Engineer: A phenylalanine beside a proline marks the site on our target, a STAS/SEC14 domain-containing protein from Salinibacter ruber.

The target sequence is: MSLENCPAFPAPMASRMRTDAHTYSIEWDEDIDAVVFRWHDFASGDRFREGARALLEAVRSTEASKLLVDAQNMTAHDKADQRWLGNEWMPKVIEAEIEHSVTVHEANPFAEAEMKALLSRLDGHDVSSIMTSDMEKARAWIADK

The starting minibinder is: SLDVDKETLAEFKVQLEEFKAAYRKTLREGKKSKANRKELKRLRRLISRGKEMIAEVEYILFN

A model of the two together, with the target as the first chain:
């Protein structure tokens, strides 16, 4: 029995200031006032989708308006995962009312092209989204929002 | 879908060759290191995807 179901900062999320959970971590970063999600290794299939769902849940439970995703390890997404992101996951992110998002990609033209294609699905929605291969630029940008 | 031109295709081809060279170099350093085995896996994935992206761009540009 849990009469203390608080939607803000569920216990597992609130206890993770810096935590490895398999191939990703999620934390609230007080310096930039954002949810920070990091892929620590490449993931596909169930592991990838588990991480993506965990990010969505963290955004919902914190009611965060700002998001930084470190995707430097995720170049060459599995094609089925890309379709799942666009069809299933991104509409739910849009509903969560994120206002600003920055994604950090690997510094090469393949990663840049892939990320641009993925982020184009946000065109026409009220999400201000950028991508960069420079983590310091990403942090500075999101902090100013 | 990719929004590409001939300059982008050239950049992709250069990057692919750099990944292939890195793969050969890492392979020469040996598979005994866990770090080297992980890097070889990464490079195989990037090389494979890069070839697919180049083929897709070539189809778009020259079809």
């Amino acid at each position: 029995m849990s009469l203390e179901n608080c939607p803000a900062f569920p216990a597992p999320m609130a206890s993770r200031m810096r935590t490895d959970a398999h191939t990703y971590s999620i934390e609230w970063d007080e310096d930039i006032d954002a949810v920070v999600f990091r892929w620590h290794d490449f993931a596909s299939g169930d592991r990838f989708r588990e991480g993506a769902r965990a990010l969505l849940e963290a955004v919902r439970s914190t009611e965060a308006s700002k998001l930084l995703v470190d995707a430097q390890n995720m170049t060459a997404h599995d094609k089925a995962d890309q379709r799942w992101l666009g069809n299933e996951w991104m509409p739910k992110v849009i509903e969560a009312e994120i206002e600003h998002s920055v994604t950090v990609h690997e510094a090469n033209p393949f990663a840049e092209a892939e990320m641009k294609a993925l982020l184009s699905r946000l065109d026409g929605h009220d999400v201000s989204s950028i991508m960069t291969s420079d983590m310091e630029k990403a942090r500075a940008w999101i902090a100013d929002k | 879908s990719l929004d590409v031109d001939k300059e982008t295709l050239a950049e992709f081809k250069v990057q692919l060759e750099e990944f292939k060279a890195a793969y050969r170099k890492t392979l020469r350093e040996g598979k005994k290191s866990k770090a080297n085995r992980k890097e070889l896996k990464r490079l195989r994935r990037l090389i494979s995807r890069g070839k697919e992206m180049i083929a897709e761009v070539e189809y778009i540009l020259f079809n």

How do they meet?

Analyst: That phenylalanine is target Phe110, contacted by Phe12, Gln15 and Phe19 on the binder's first helix and Met53 on its second. The second helix also reaches target Thr75, Ala76 and Lys79. All these structures and outcomes are computed, not measured. Each mutant is compared with the parent, the best design so far.

Engineer: If we introduce alanine in place of Gln15 and lysine in place of Arg42, should we expect the binder to improve?

Analyst: No, expect no meaningful change, so the parent stays. Ala15 still lies against target Pro109 and Phe110 but no longer reaches Asn108. On the second helix, Lys42 preserves the positive charge and the salt bridge to target Glu106.

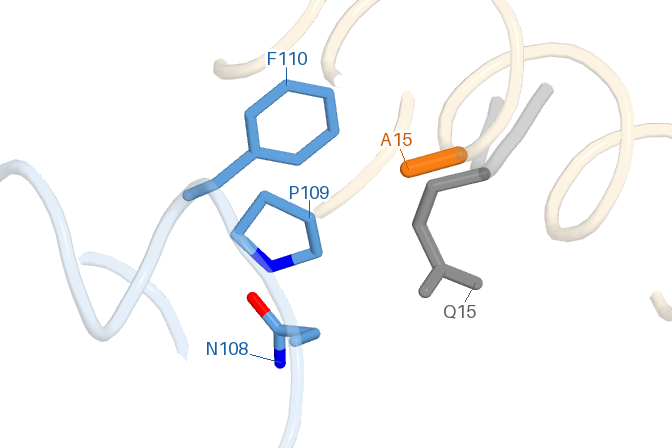
Alanine in place of Gln15 near target Asn108, Pro109 and Phe110, with the old side chain gray, the new one orange and target residues blue. In every panel, a dashed line is a polar contact in that particular model; some don't hold up in repeat predictions, and the text doesn't count them.

Engineer: Does asparagine in place of Arg49, with phenylalanine in place of Met53, improve recognition of the target?

Analyst: No, predicted recognition is unaffected, and neither is kept. Asn49 retains contact with target Ala76 and removes a positive charge near Lys79. Phe53 touches target Ala113 as well as Phe110, and binder Leu16 and Ile54 settle against Phe110. These apparent gains leave the flat result unexplained.

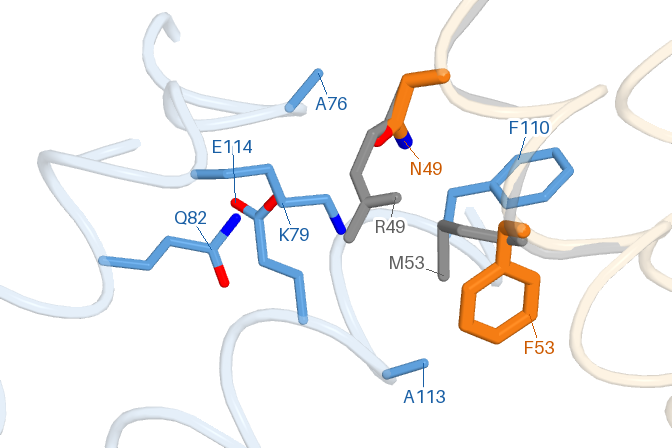
Asparagine in place of Arg49 and phenylalanine in place of Met53, near target Ala76, Lys79, Phe110 and Ala113.

Engineer: With arginine in place of Phe12, would the binder lose grip?

Analyst: Yes, its predicted grip would loosen greatly. Phe12 covers target Pro109, Phe110 and Ala113, whereas arginine meets only Phe110. Binder Arg45 also loses its hydrogen bond to the backbone of target Thr75. A charged group probably suits this nonpolar patch poorly.

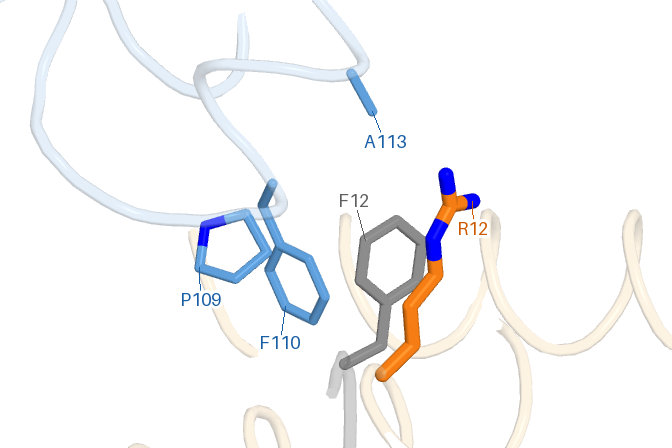
Arginine in place of Phe12, near target Pro109, Phe110 and Ala113.

Engineer: If the parent acquires threonine in place of Leu16 and asparagine in place of Arg49, which way does binding move?

Analyst: Downward, the predictions say. Position 16 only grazes target Phe110 either way, and Asn49 keeps target Ala76, while binder Glu11 gains contact with Pro109. Threonine may support the first helix less well than leucine, but its effect is not isolated.

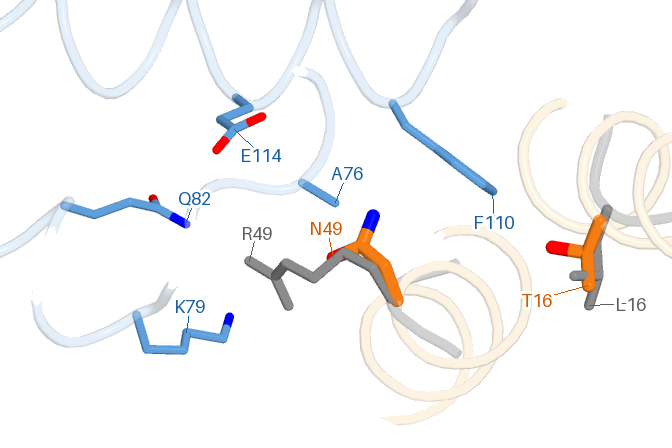
Threonine in place of Leu16 and asparagine in place of Arg49, near target Ala76, Lys79 and Phe110.

Engineer: Should we expect improvement from tyrosine in place of Phe19?

Analyst: No, expect about the same binding, and the parent stands. The ring stays against target Phe110, and the added hydroxyl allows a hydrogen bond to Asn108 where there was only packing. Binder Glu11 again meets target Pro109. The new bond may only repay the cost of taking polar groups out of water.

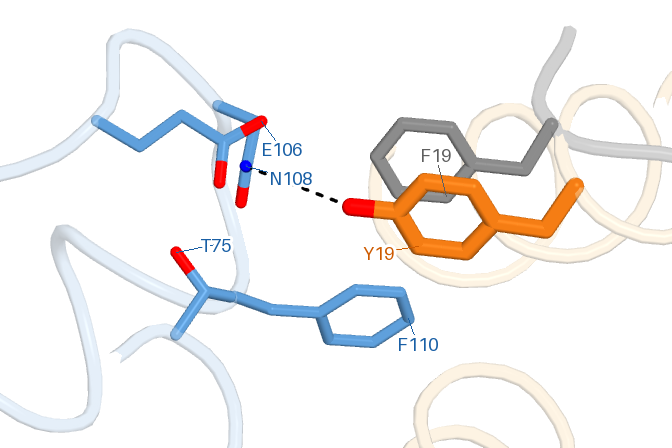
Tyrosine in place of Phe19, near target Asn108 and Phe110.

Engineer: Does lysine in place of Arg49, with asparagine in place of Gly50, confer better recognition?

Analyst: No, predicted recognition worsens sharply. The mutant cannot be placed reliably, so its contacts are unknown. Gly50 just brushes target Phe110 in the parent, and a side chain there might crowd the ring, though either mutation could be responsible.

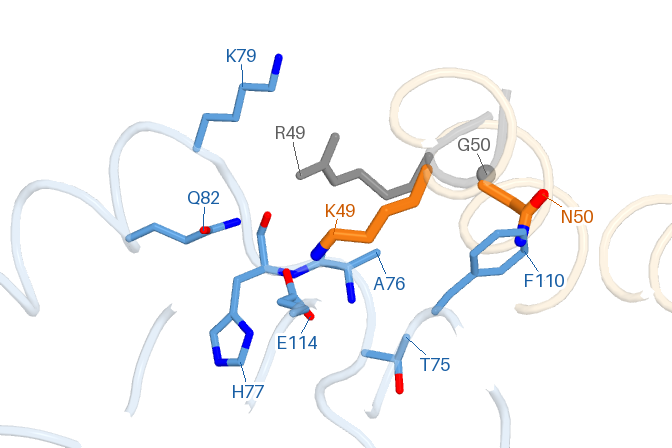
Lysine in place of Arg49 and asparagine in place of Gly50, laid onto the parent's pose near target Ala76, Lys79 and Phe110.

Engineer: Would a mutant with alanine in place of Glu11 and tyrosine in place of Phe19 lose grip?

Analyst: No, its grip is predicted to tighten, and it becomes the parent. Ala11 rests on target Pro109, which glutamate hardly reached, and Tyr19 again hydrogen-bonds to Asn108. Binder Arg45 gains a bond to the backbone of target Ala76, while Arg42 loses its bridge to target Glu106. Since tyrosine alone makes little difference, the small, helix-favoring alanine probably matters, alone or in partnership.

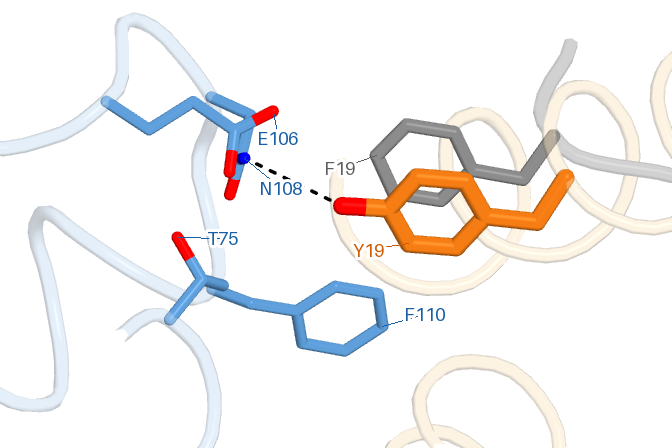
Tyrosine in place of Phe19, with target Thr75, Glu106, Asn108 and Phe110.

Engineer: Where would binding move if this parent acquired isoleucine in place of Arg49?

Analyst: Far downward, by prediction. In this parent, Arg49 lies against target Ala76 and Lys79, hydrogen-bonds to the His77 backbone and forms a salt bridge with Glu114. Isoleucine keeps only Ala76, presumably lacking the reach and polar tip for the rest. Binder Arg45 also loses its new bond, though the Arg42 bridge returns.

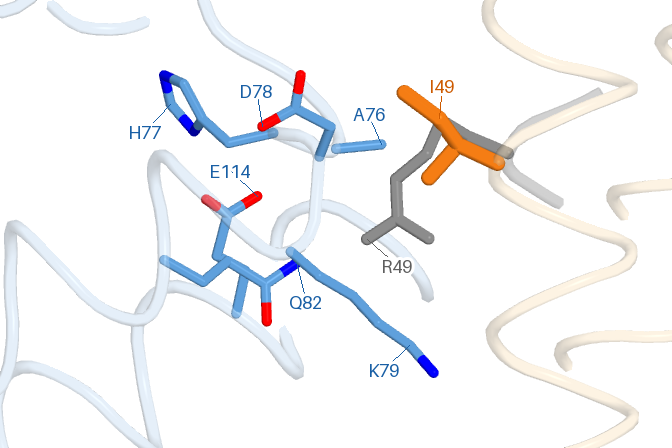
Isoleucine in place of Arg49, near target Ala76, His77, Lys79 and Glu114.

Engineer: If we introduce methionine in place of Leu2 and serine in place of Gln15, should the binder improve?

Analyst: No, expect a decline. In the binder's opening loop, Met2 gives up leucine's contact with target Ala113, while the short Ser15 loses Asn108. Binder Arg45 loses its bonds to the target backbone too. Either mutation could carry the cost.

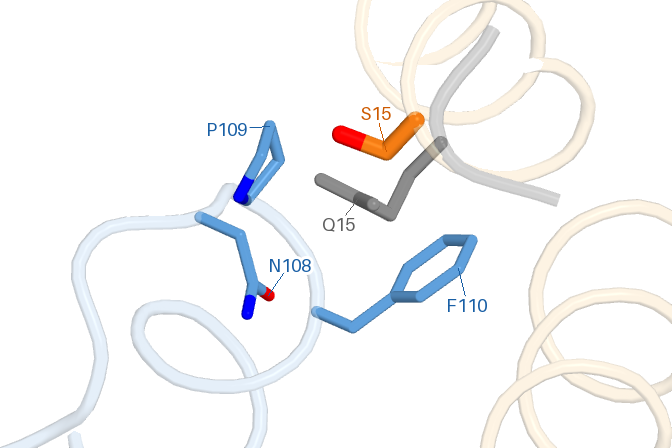
Serine in place of Gln15, near target Asn108, Pro109 and Phe110.

Engineer: Does phenylalanine in place of Ala11, with leucine in place of Arg49, improve recognition?

Analyst: No, modelled recognition worsens. Phe11 touches target Pro109 as alanine does. Leu49 lies against target Ala76, Phe110 and Glu114 but cannot make arginine's hydrogen bond or salt bridge. Other contacts shift both ways; the lost polar bonds are a plausible cause, though the mutations come together.

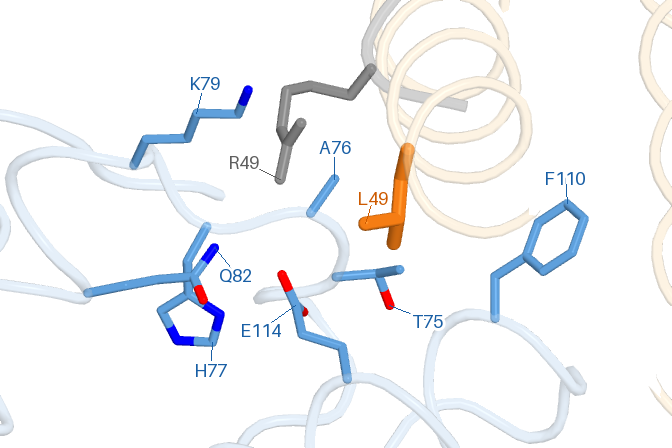
Leucine in place of Arg49, near target Ala76, His77, Phe110 and Glu114.

Engineer: With glutamate in place of Asp3 and tyrosine in place of Glu52, would the binder lose grip?

Analyst: Yes, its computed grip would loosen. Yet Glu3 gives the loop a salt bridge to target Lys116, and Tyr52 leans on target Lys79, which Glu52 only skims in this parent. The contacts do not explain the decline.

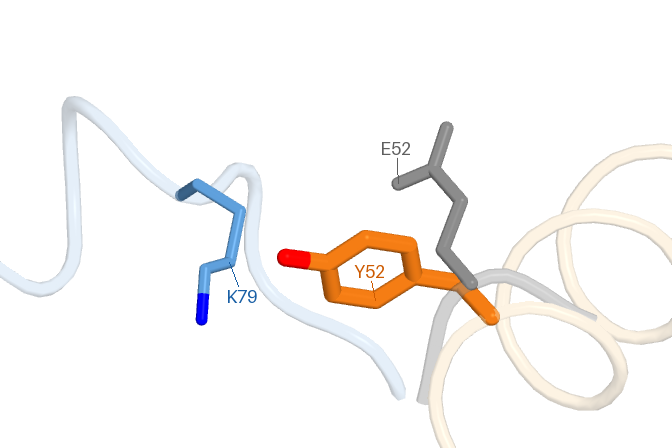
Tyrosine in place of Glu52, beside target Lys79.

Engineer: Suppose the parent acquires phenylalanine in place of Leu2 and glutamate in place of Thr8. Which way does binding go?

Analyst: Upward, by prediction, and both are carried forward. Phe2 extends the loop's contact from target Ala113 to Glu114. On the first helix, Glu8 forms a salt bridge with target Lys116, where threonine had no lasting partner, and the backbone of binder Asp3 hydrogen-bonds to that lysine. Broader packing and charge pairing may both contribute.

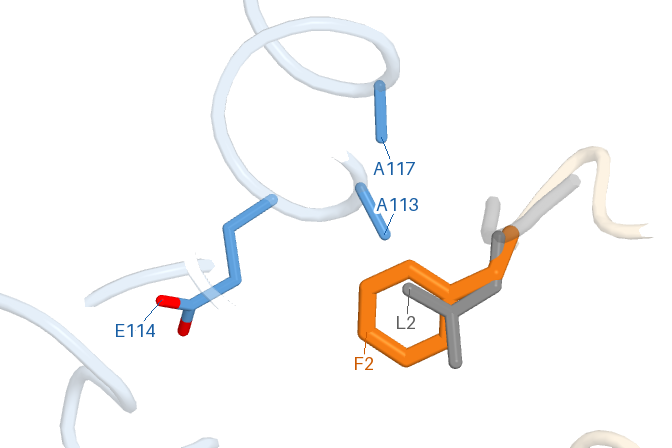
Phenylalanine in place of Leu2, near target Ala113, Glu114 and Ala117.

Engineer: Should we expect a better binder with isoleucine in place of Gln15?

Analyst: No, expect a large decline. Glutamine spans target Asn108, Pro109 and Phe110, while isoleucine meets only Pro109. Binder Tyr19 and Asp3 lose their hydrogen bonds, and Ala11 leaves target Pro109. Since alanine is tolerated here in an earlier pair, the trouble may be isoleucine's branched bulk displacing its neighbors.

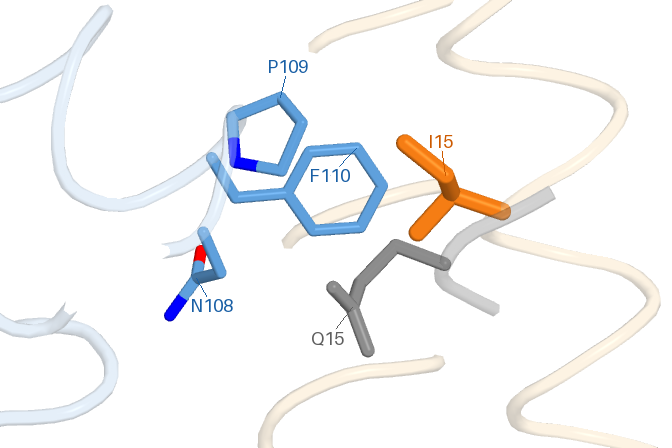
Isoleucine in place of Gln15, near target Asn108, Pro109 and Phe110.

Engineer: Does aspartate in place of Phe12 confer improved recognition?

Analyst: No, predicted recognition is far worse, with no dependable bound arrangement. Aspartate puts a short, charged side chain where the ring covered target Pro109, Phe110 and Ala113. Together with the arginine mutant, this suggests the patch rejects either charge.

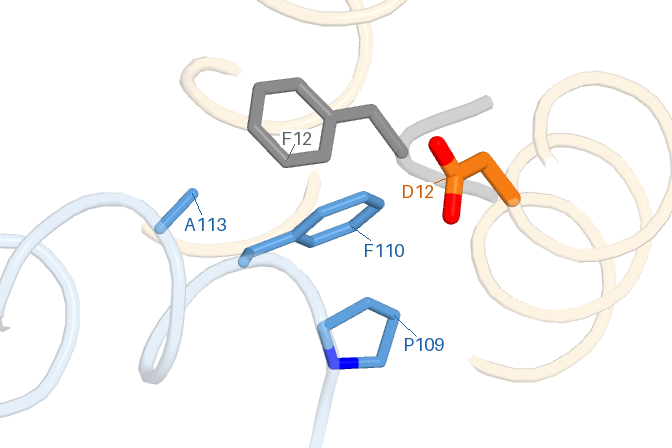
Aspartate in place of Phe12, near target Pro109, Phe110 and Ala113.

Engineer: Would methionine in place of Phe12 cost the binder its grip?

Analyst: No, its modelled grip would tighten, making this the new parent. Met12 keeps target Pro109 and Phe110, while binder Val4 takes up Ala113. Hydrogen bonds appear from binder Gln15 to target Asn108 and from binder Arg49 to target Gln82. A flexible nonpolar chain may cover the patch while letting its neighbors settle.

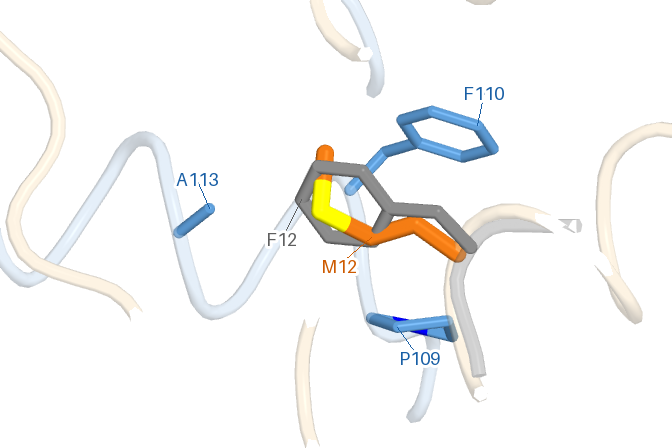
Methionine in place of Phe12, near target Pro109, Phe110 and Ala113.

Engineer: If this parent takes leucine in place of Arg49 alone, where does binding move?

Analyst: Steeply downward, in the predictions. Leucine keeps target Ala76 but loses Lys79 and the hydrogen bonds to Gln82 and the His77 backbone. Binder Val4, Gln15 and Arg45 lose interactions too. As with isoleucine, a shorter nonpolar chain seems unable to replace arginine's polar reach.

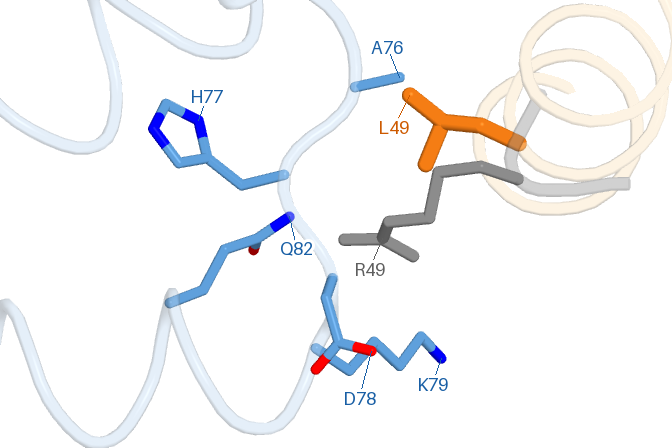
Leucine in place of Arg49, near target Ala76, His77, Lys79 and Gln82.

Engineer: If we introduce arginine in place of Ile54, should we expect improvement?

Analyst: No, expect no meaningful change, so isoleucine stays. This second-helix position draws back from target Phe110, and binder Val4 leaves target Ala113. Binder Leu16 moves against Phe110, perhaps compensating.

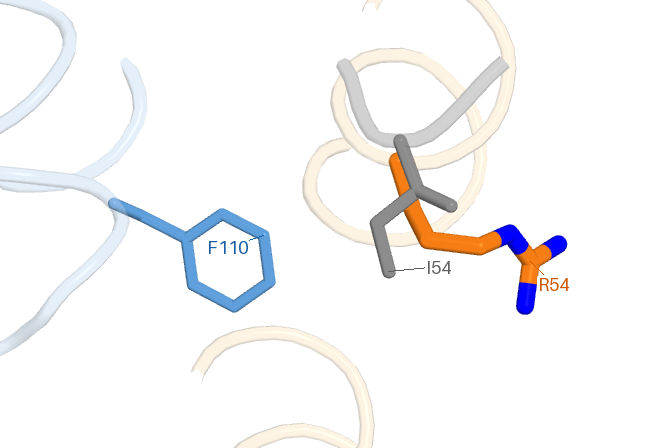
Arginine in place of Ile54, beside target Phe110.

Engineer: Which design comes out best overall?

Analyst: The one carrying Phe2, Glu8, Ala11, Met12 and Tyr19. It is predicted to bind far better than the start, with a confidently modelled interface.

Its sequence is: SFDVDKEELAAMKVQLEEYKAAYRKTLREGKKSKANRKELKRLRRLISRGKEMIAEVEYILFN

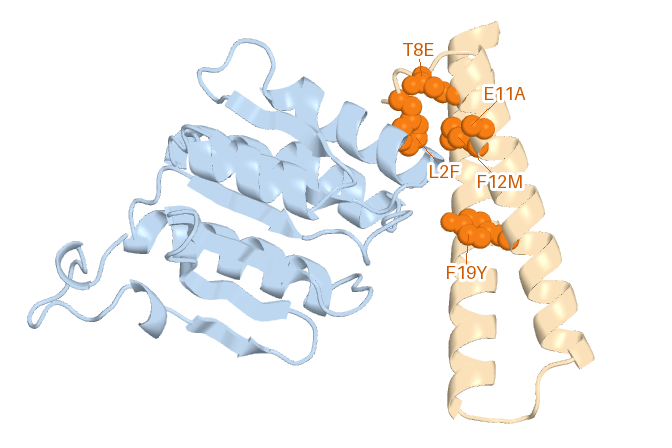
The whole final complex, with the target pale blue, the binder pale orange and side chains that differ from the start as orange spheres.

Engineer: So what does this target want from a binder?

Analyst: The predictions favor nonpolar cover over target Pro109 and Phe110, with methionine preferred to phenylalanine at binder position 12 and alanine beside it at 11. Binder Gln15 and Tyr19 combine packing with hydrogen bonds to target Asn108, while Met53 and the more replaceable Ile54 flank Phe110.

Along the target loop from Thr75 to His77, they favor long hydrogen-bond donors: binder Arg49 and, judging by contacts alone, Arg45. They also favor, as a pair, an aromatic ring at binder position 2 over target Ala113 and an acid at position 8 facing target Lys116.

They argue against charge at binder position 12, isoleucine at 15, aliphatic replacements for Arg49 and, less certainly, a larger residue at Gly50.